# Edits to a minibinder against a PITH domain-containing protein

The target is a PITH domain-containing protein from Basidiomycota.

Target sequence: MSHHHSHTGPCGHAHHHDDDSHVKPNEGDQDLLYSSIDRDRVVALNETVPNSAALTIKTWERRADPEPQVISDADDQLIIHIPFTPSVKLSTFLFRPASQPELTPSVIKLYKNLPPNALNFDDIASLTETSKLESIPTVQDTSQVIGFPLQPVKWSNTDSITLFIESSLGADQSGIQFLGFKGKSSGISREAPTNIVYESAPQLKDHNKVGADSLSSAHSFGH

Starting binder sequence: MRFSEFRRYSKSFRTKSGRRLYAKILEEGGIVYLRVFDEYSPEVYPFRSKAEAREKLKEIKRQ

The predicted pose of the binder on its target:
Amino acid sequence: MSHHHSHTGPCGHAHHHDDDSHVKPNEGDQDLLYSSIDRDRVVALNETVPNSAALTIKTWERRADPEPQVISDADDQLIIHIPFTPSVKLSTFLFRPASQPELTPSVIKLYKNLPPNALNFDDIASLTETSKLESIPTVQDTSQVIGFPLQPVKWSNTDSITLFIESSLGADQSGIQFLGFKGKSSGISREAPTNIVYESAPQLKDHNKVGADSLSSAHSFGH
Amino acid sequence: MRFSEFRRYSKSFRTKSGRRLYAKILEEGGIVYLRVFDEYSPEVYPFRSKAEAREKLKEIKRQ
């Protein structure tokens, strides 16, 4: 494990073209966008446990918890669509892979503002990503949440971000324990009902979430 | 349940011959089921483990 010298790079770069090599531990909670993520509207494809990807969006205090986590099901690919309630300007993608090293994503592609009704694995693979991560450290290589700088010119006016985990390090599956973002909120909520729907979401959806076989009985997520 | 609802929860892929298919792995009663379907014809394969189901899926992708 040769990556423990990752603190304090003196580069001074604007981070606008560093999609490949400047992943480093993230040590603070300044500018976290946790409250700007519409966690109830996260959609993921190829999850072993339905809705598990949304549960990896954790508070900073829980960033090291290995559970909940999302694990891919049929192969090592995942699509995770994360909408924001206001428009945001993203500055950092925060990420922690699953504990087993072979589940570590090897390639993650990021797409700005991809519509959710067009999501599928065949079509996303043909789209040009907004940013791409490679050389992702395993959990054994760091005990911290990994921060990947995002280029400001590419990630302004962001209503959603879609993650495409294209491959893992060698397992037939991939896994993620933590997802988060840093940046600035526009202060203008686009879709978030800020009171009744946010706190008392329709009981049929929230109270009837089901496990791995929701496909056989659900006409929506919840039931 | 409509096909579009199953599609939402399933892994899509194309075989080498170009067929678009969808797969979901389910476990019930200690038996693992790989469901593979297109818009017309589902097939179900039983296995003892999820690893075996994934190996079958790789085989199907090569068709």

All structures and binding outcomes described here are computed predictions, not measurements.

Round 1. With arginine in place of Ser12 and tyrosine in place of Ile25, the binder ranks lower than the starting design, which remains the running best. Ser12 hydrogen-bonds to the backbone of target Phe121, while Ile25 lies against target Asp73 and bonds to it through its own backbone. The variant has no reliable pose, but larger side chains may crowd these close-fitting strand positions.

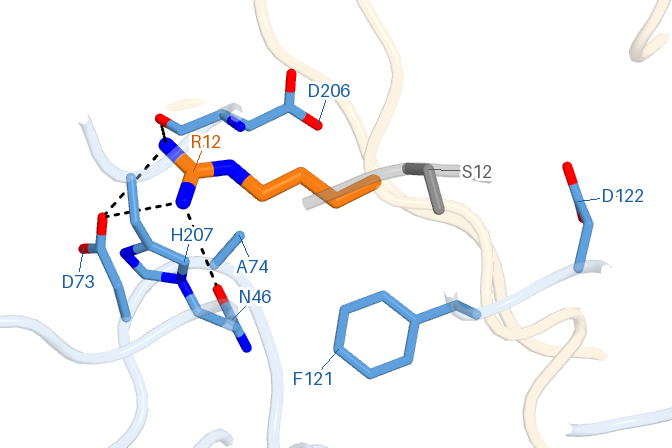
Arginine in place of Ser12 near target Phe121 and Asp122, with the old side chain gray, the new one orange and target residues blue. Each close-up shows one of several predicted models, with close polar atoms joined by dashes; only those that persist from model to model count as bonds in the text.

Round 2. Asparagine in place of Glu5 and isoleucine in place of Tyr9 are together expected to hurt, and are dropped. Both lie in the binder's first helix, where Glu5 only grazes target Ala218 and Tyr9 makes no lasting contact. Such sparse contacts do not explain why the variant cannot be placed with confidence.

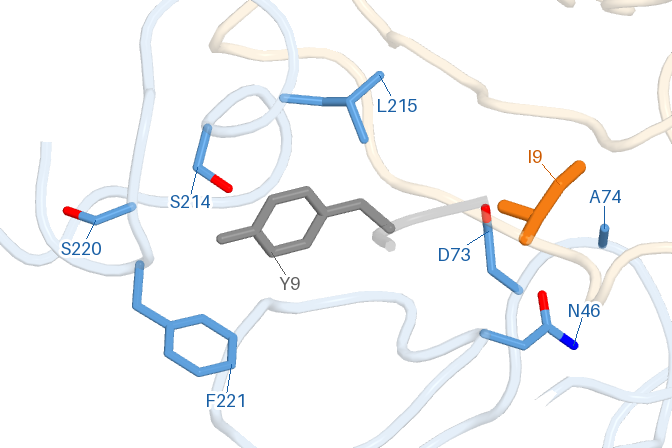
Isoleucine in place of Tyr9, overlaid on the earlier pose, with target Asn46, Asp73 and Phe221.

Round 3. Glutamate in place of Ser4, with aspartate in place of Val44, outperforms the running best in silico and is carried forward. Neither position, in the first helix and fourth strand respectively, holds a steady contact before or after. The binder shifts on the target, so the benefit may be indirect.

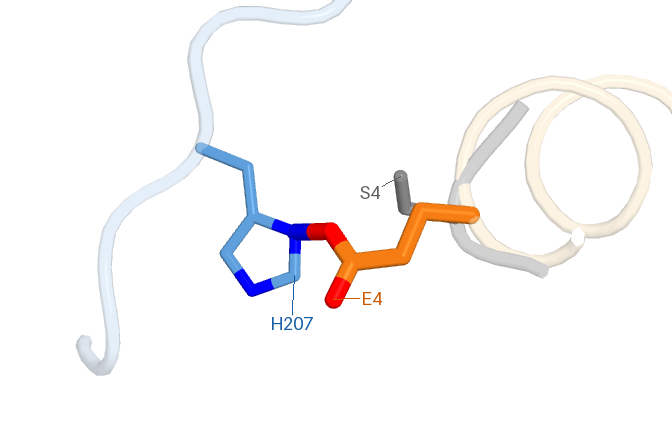
Glutamate in place of Ser4 near target His207, with the old binder overlaid on the new pose.

Round 4. Alanine in place of Ser12 and leucine in place of Lys61 bring a sharp decrease in predicted affinity, and are discarded. Alanine lacks the hydroxyl that serine can offer the backbone of target Phe121. Leucine cannot keep the salt bridge that Lys61, in the second helix, now forms with target Asp75. Either loss could account for the uncertain pose.

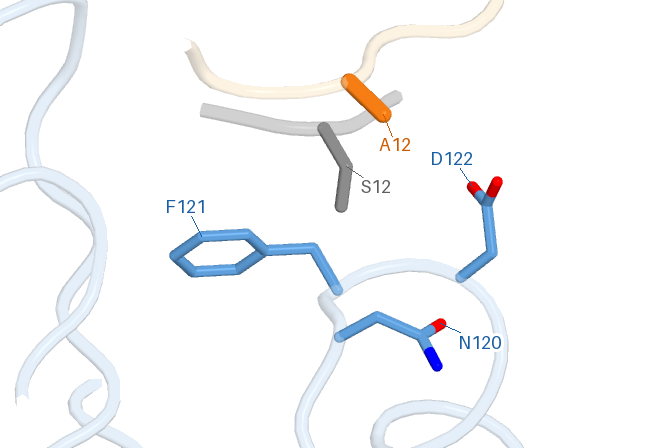
Alanine in place of Ser12, with target Asn120, Phe121 and Asp122.

Round 5. Methionine in place of Lys50, paired with leucine in place of Lys61, ranks far lower and is not kept. No dependable pose emerges. Lys50, also in the second helix, only brushes target Thr48, so suspicion falls on the lost bridge from Lys61 to target Asp75, although that edit is never tested alone.

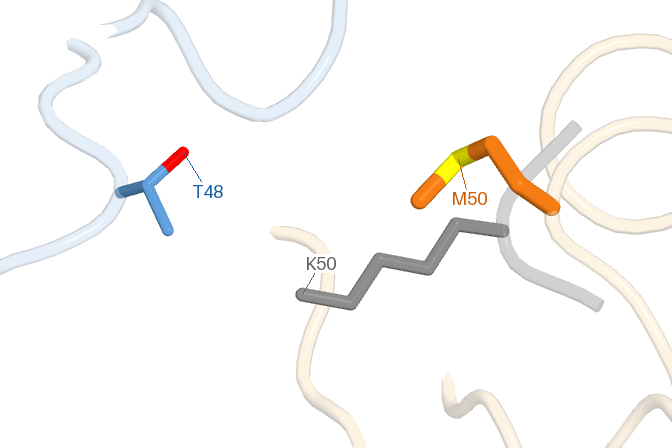
Methionine in place of Lys50, overlaid on the earlier pose beside target Thr48.

Round 6. Given arginine in place of Glu4 and glutamate in place of Arg8, the binder underperforms badly in silico, and the running best stands. Glu4 has no steady partner, and Arg8 only skims target Val43, Ala44 and Leu45. These contacts explain little, though a negative charge at position 8 may sit poorly near an acidic surface. The new pose is unresolved.

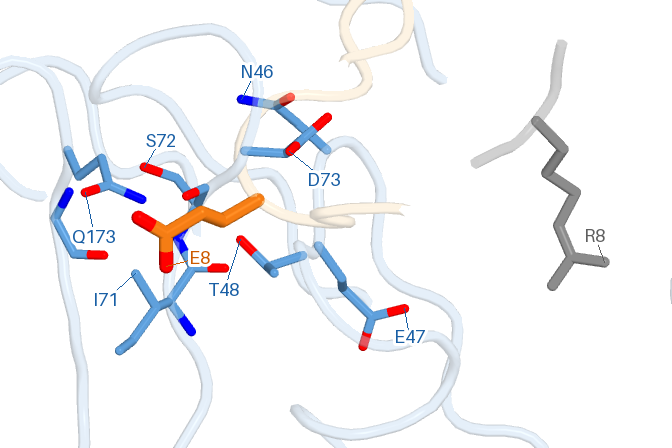
Glutamate in place of Arg8, overlaid on the earlier pose, with target Asn46, Glu47 and Asp73.

Round 7. Predicted affinity decreases with methionine in place of Arg8 and arginine in place of Lys11, so neither is retained. In the first strand, Arg11 preserves the lysine's packing, its salt bridge to target Asp75 and its hydrogen bond to target Gln77, and also reaches target Ala74. Met8 just touches target Leu45. With so much preserved, the contacts give no clear cause for the decline.

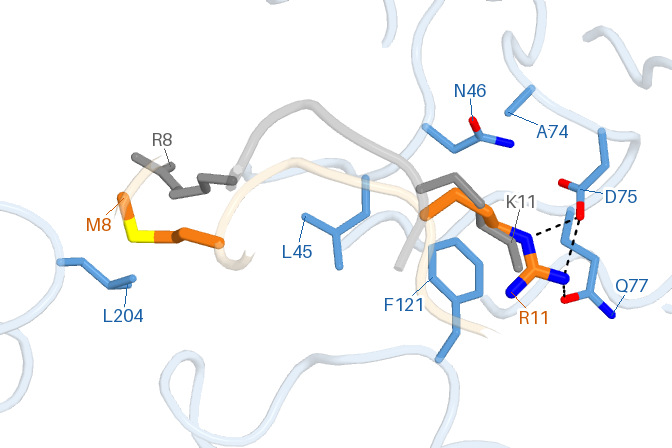
Arginine in place of Lys11 and methionine in place of Arg8, with target Leu45, Asp75, Gln77 and Phe121.

Round 8. Methionine in place of Ala23 and leucine in place of Lys58 are expected to hurt considerably, and are set aside. Ala23, in the second strand, lightly touches target Ala74, and Lys58, in the second helix, forms a salt bridge with target Asp172. The variant has no trustworthy pose, perhaps because methionine needs more room or because leucine leaves the aspartate without its partner.

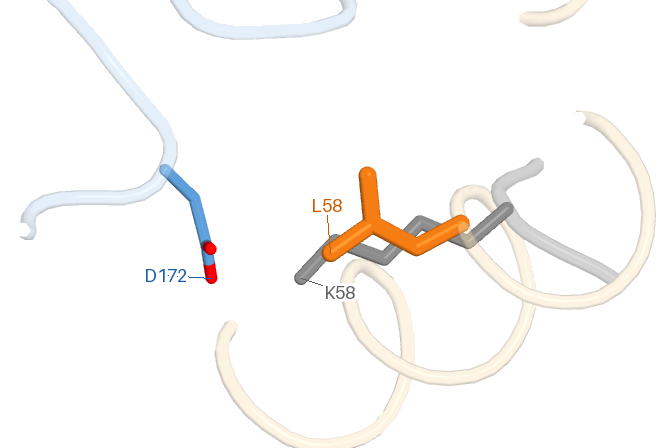
Leucine in place of Lys58, with target Asp172.

Round 9. Glutamate in place of Arg54 and aspartate in place of Leu57 rank far below the running best, which is unchanged. From the second helix, Arg54 hydrogen-bonds to the backbone of target Asp73 and rests against Ala74, Asp172 and Gln173, while Leu57 covers Ala74. Adding carboxylates beside these acidic target loops probably causes repulsion, consistent with the lack of a settled pose.

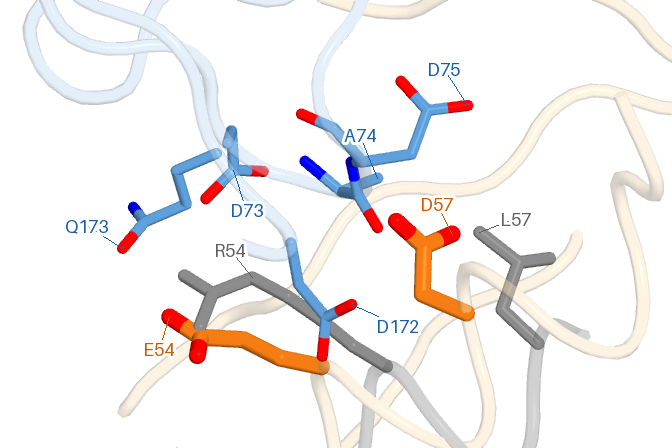
Glutamate in place of Arg54 and aspartate in place of Leu57, overlaid on the earlier pose, with target Asp73, Ala74 and Asp172.

Round 10. Methionine in place of Glu4 and glutamine in place of Arg8 leave predicted affinity about the same, and are not adopted. Position 4 still has no steady contact, and Gln8 grazes target Ala44 and Leu45 much as arginine does. Neither the negative charge at 4 nor the positive charge at 8 appears essential, at least when both go together.

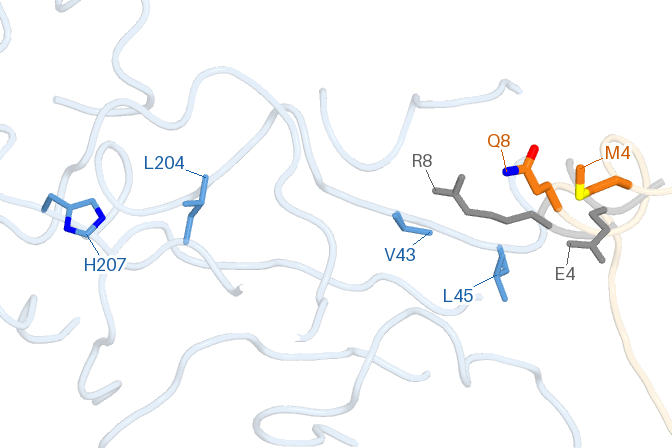
Glutamine in place of Arg8 and methionine in place of Glu4, with target Val43, Leu45 and His207.

Round 11. With alanine in place of Ile25 and alanine in place of Glu55, the design ranks much lower and is abandoned. Removing Glu55 from the second helix should relieve repulsion from target Asp172. The likelier cost is therefore the shortening of Ile25, which lies against target Asp73 and Ala74, but the pose is too uncertain to confirm this.

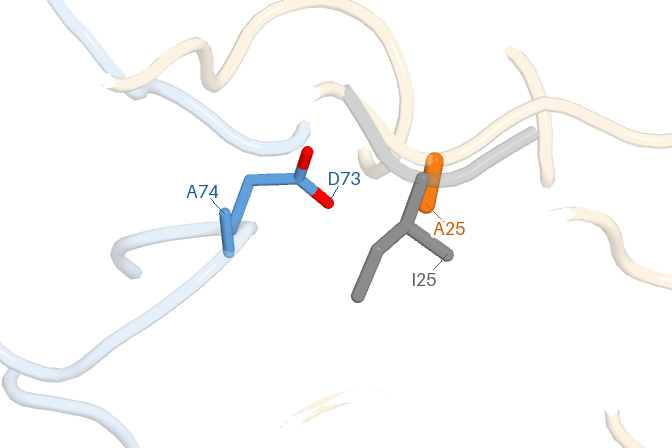
Alanine in place of Ile25, overlaid on the earlier pose, with target Asp73 and Ala74.

Round 12. Glutamate in place of Lys11 and glutamate in place of Arg54 underperform by a wide margin in silico, and both are dropped. Lys11 pairs with target Asp75, and Arg54 lies between target Asp73 and Asp172. Reversing both charges sets acid against acid, a plausible reason why no convincing pose is found.

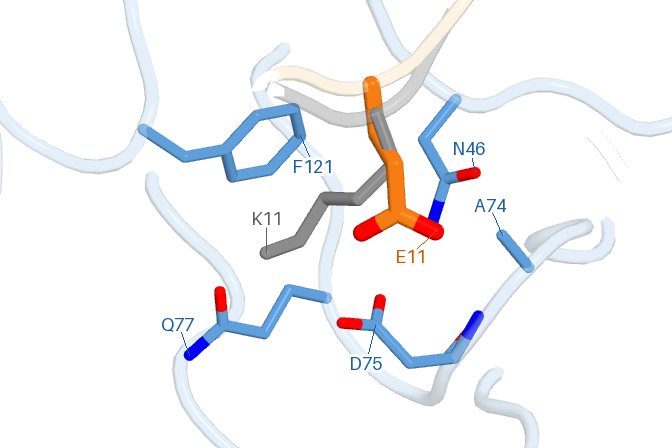
Glutamate in place of Lys11, overlaid on the earlier pose, with target Asp75, Gln77 and Phe121.

Round 13. Valine in place of Tyr9 and arginine in place of Lys24 are expected to help, and the variant becomes the running best. The pose shifts, and position 24, in the second strand, trades a salt bridge with target Asp73 for hydrogen bonds to the backbone of target Glu47 and Thr48. Arginine's broad guanidinium group suits backbone carbonyls, which may explain the gain. Val9 remains marginal, brushing target Asn46 and Glu47, though its share cannot be separated.

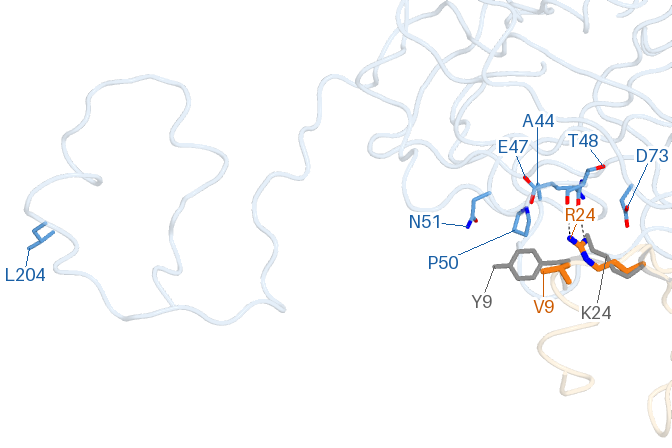
Arginine in place of Lys24 and valine in place of Tyr9, with target Glu47, Thr48 and Asp73.

Round 14. Leucine in place of Arg24 and asparagine in place of Leu57 decrease predicted affinity greatly, and are not carried forward. Leu24 loses the hydrogen bonds to target Glu47 and Thr48, while Asn57 exchanges packing on target Ala74 for a bond to its backbone. As the binder moves, its Arg20 comes to rest on target Asp122, but Ser12, Arg14 and Arg20 lose their polar links to target Phe121, Asp122 and Asp123 respectively. The new contacts apparently do not make up for the old.

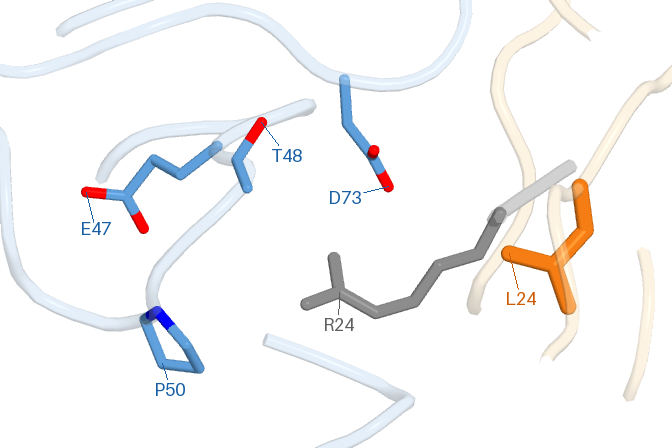
Leucine in place of Arg24, with target Glu47, Thr48 and Asp73.

Round 15. Isoleucine in place of Lys11, with arginine in place of Ser41, ranks far higher and becomes the running best. Ile11 gives up the salt bridge to target Asp75 and the hydrogen bond to target Gln77, but still packs against target Asn46, Ala74, Asp75 and Phe121. A branched hydrophobic side chain favors a strand and may fit this partly nonpolar patch better than a charged one. The pose shifts: binder Arg7 takes over from Arg14 and Arg20 in bridging to target Asp122 and Asp123, and Ser12 packs on Phe121 instead of bonding to its backbone. Arg41, in a loop, has no steady contact, but its added positive charge could contribute.

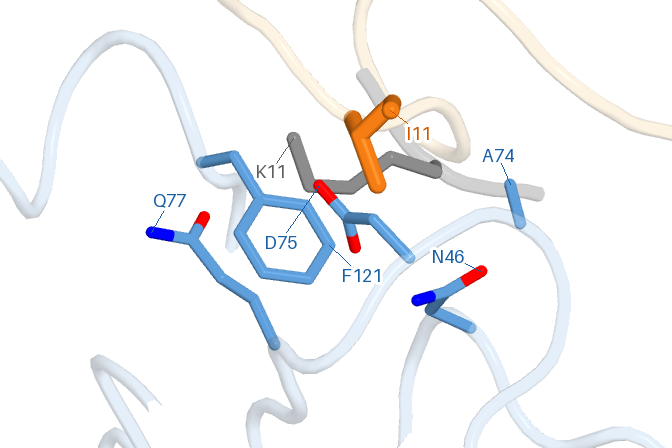
Isoleucine in place of Lys11, with target Asn46, Ala74, Asp75 and Phe121.

Round 16. Phenylalanine in place of Tyr22 and lysine in place of Arg54 are expected to hurt severely, so the running best stays. Phenylalanine lacks the hydroxyl with which Tyr22, in the second strand, can bond to target Asp122. Lysine keeps the charge of Arg54 but may be unable to both bridge to target Asp73 and bond to its backbone. With no reliable pose, either edit could be responsible.

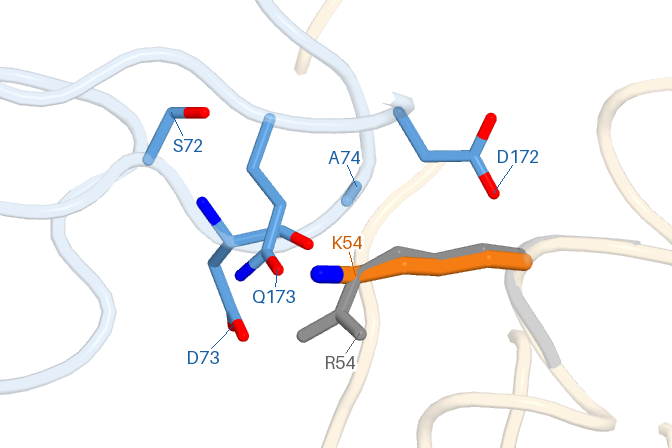
Lysine in place of Arg54, overlaid on the earlier pose, with target Asp73, Asp172 and Gln173.

Round 17. Predicted affinity decreases steeply with isoleucine in place of Arg7 and valine in place of Ile25, and the pair is rejected. Isoleucine cannot form the salt bridges that run from the first helix to target Asp122 and Asp123, and valine offers less surface to target Asp73 and Ala74. Both losses may contribute to the ill-defined pose.

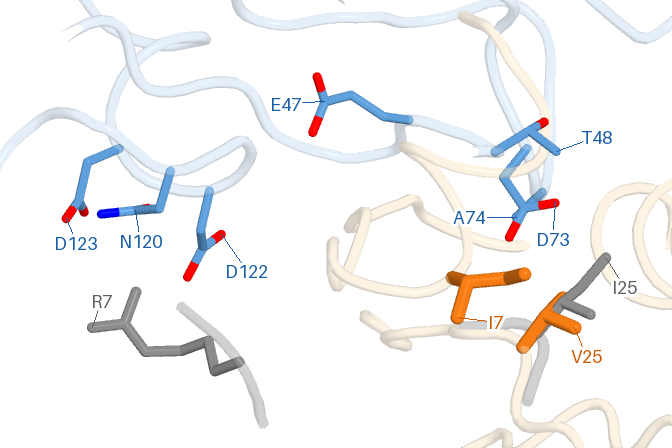
Isoleucine in place of Arg7 and valine in place of Ile25, overlaid on the earlier pose, with target Asp73, Ala74, Asp122 and Asp123.

The best design overall comes from round 15 and carries Glu4, Val9, Ile11, Arg24, Arg41 and Asp44. It ranks far higher than the starting design, and its interface is predicted with confidence.

Final binder sequence: MRFEEFRRVSISFRTKSGRRLYARILEEGGIVYLRVFDEYRPEDYPFRSKAEAREKLKEIKRQ

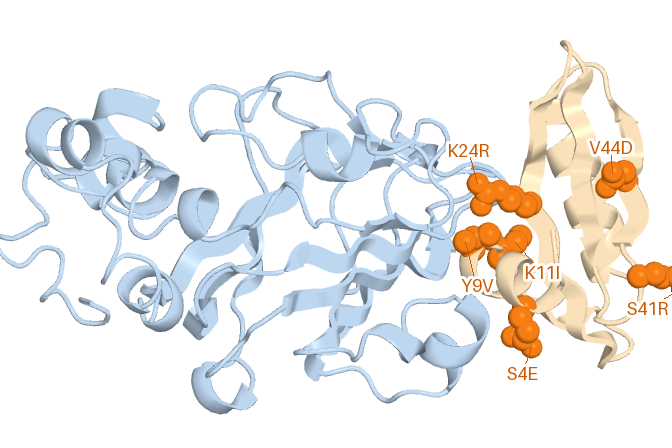
The final complex, with the target pale blue, the binder pale orange and the side chains that differ from the start as orange spheres.

The predictions favor a binder that meets this target's aspartates with positive charges and hydrogen-bond donors. Binder Arg7 pairs with target Asp122 and Asp123, while Ser12 and Tyr22 hydrogen-bond to Asp122. Along the binder's second helix, Lys50 and Arg54 engage target Asp73, Lys58 meets Asp172, and Lys61 meets Asp75. Alongside these charges, the predictions favor medium-sized hydrophobic side chains: Ile11 against target Ala74 and Phe121, Ile25 against Asp73 and Ala74, and Leu57 on Ala74.

Changes to avoid, as far as paired edits can show, are acids at binder positions 8, 11, 54 and 57, hydrophobic replacements for Arg7, Arg24, Lys58 or Lys61, and a change of size at 12 or 25. Even conservative swaps at 22, 25 and 54 appear only in designs that rank far lower.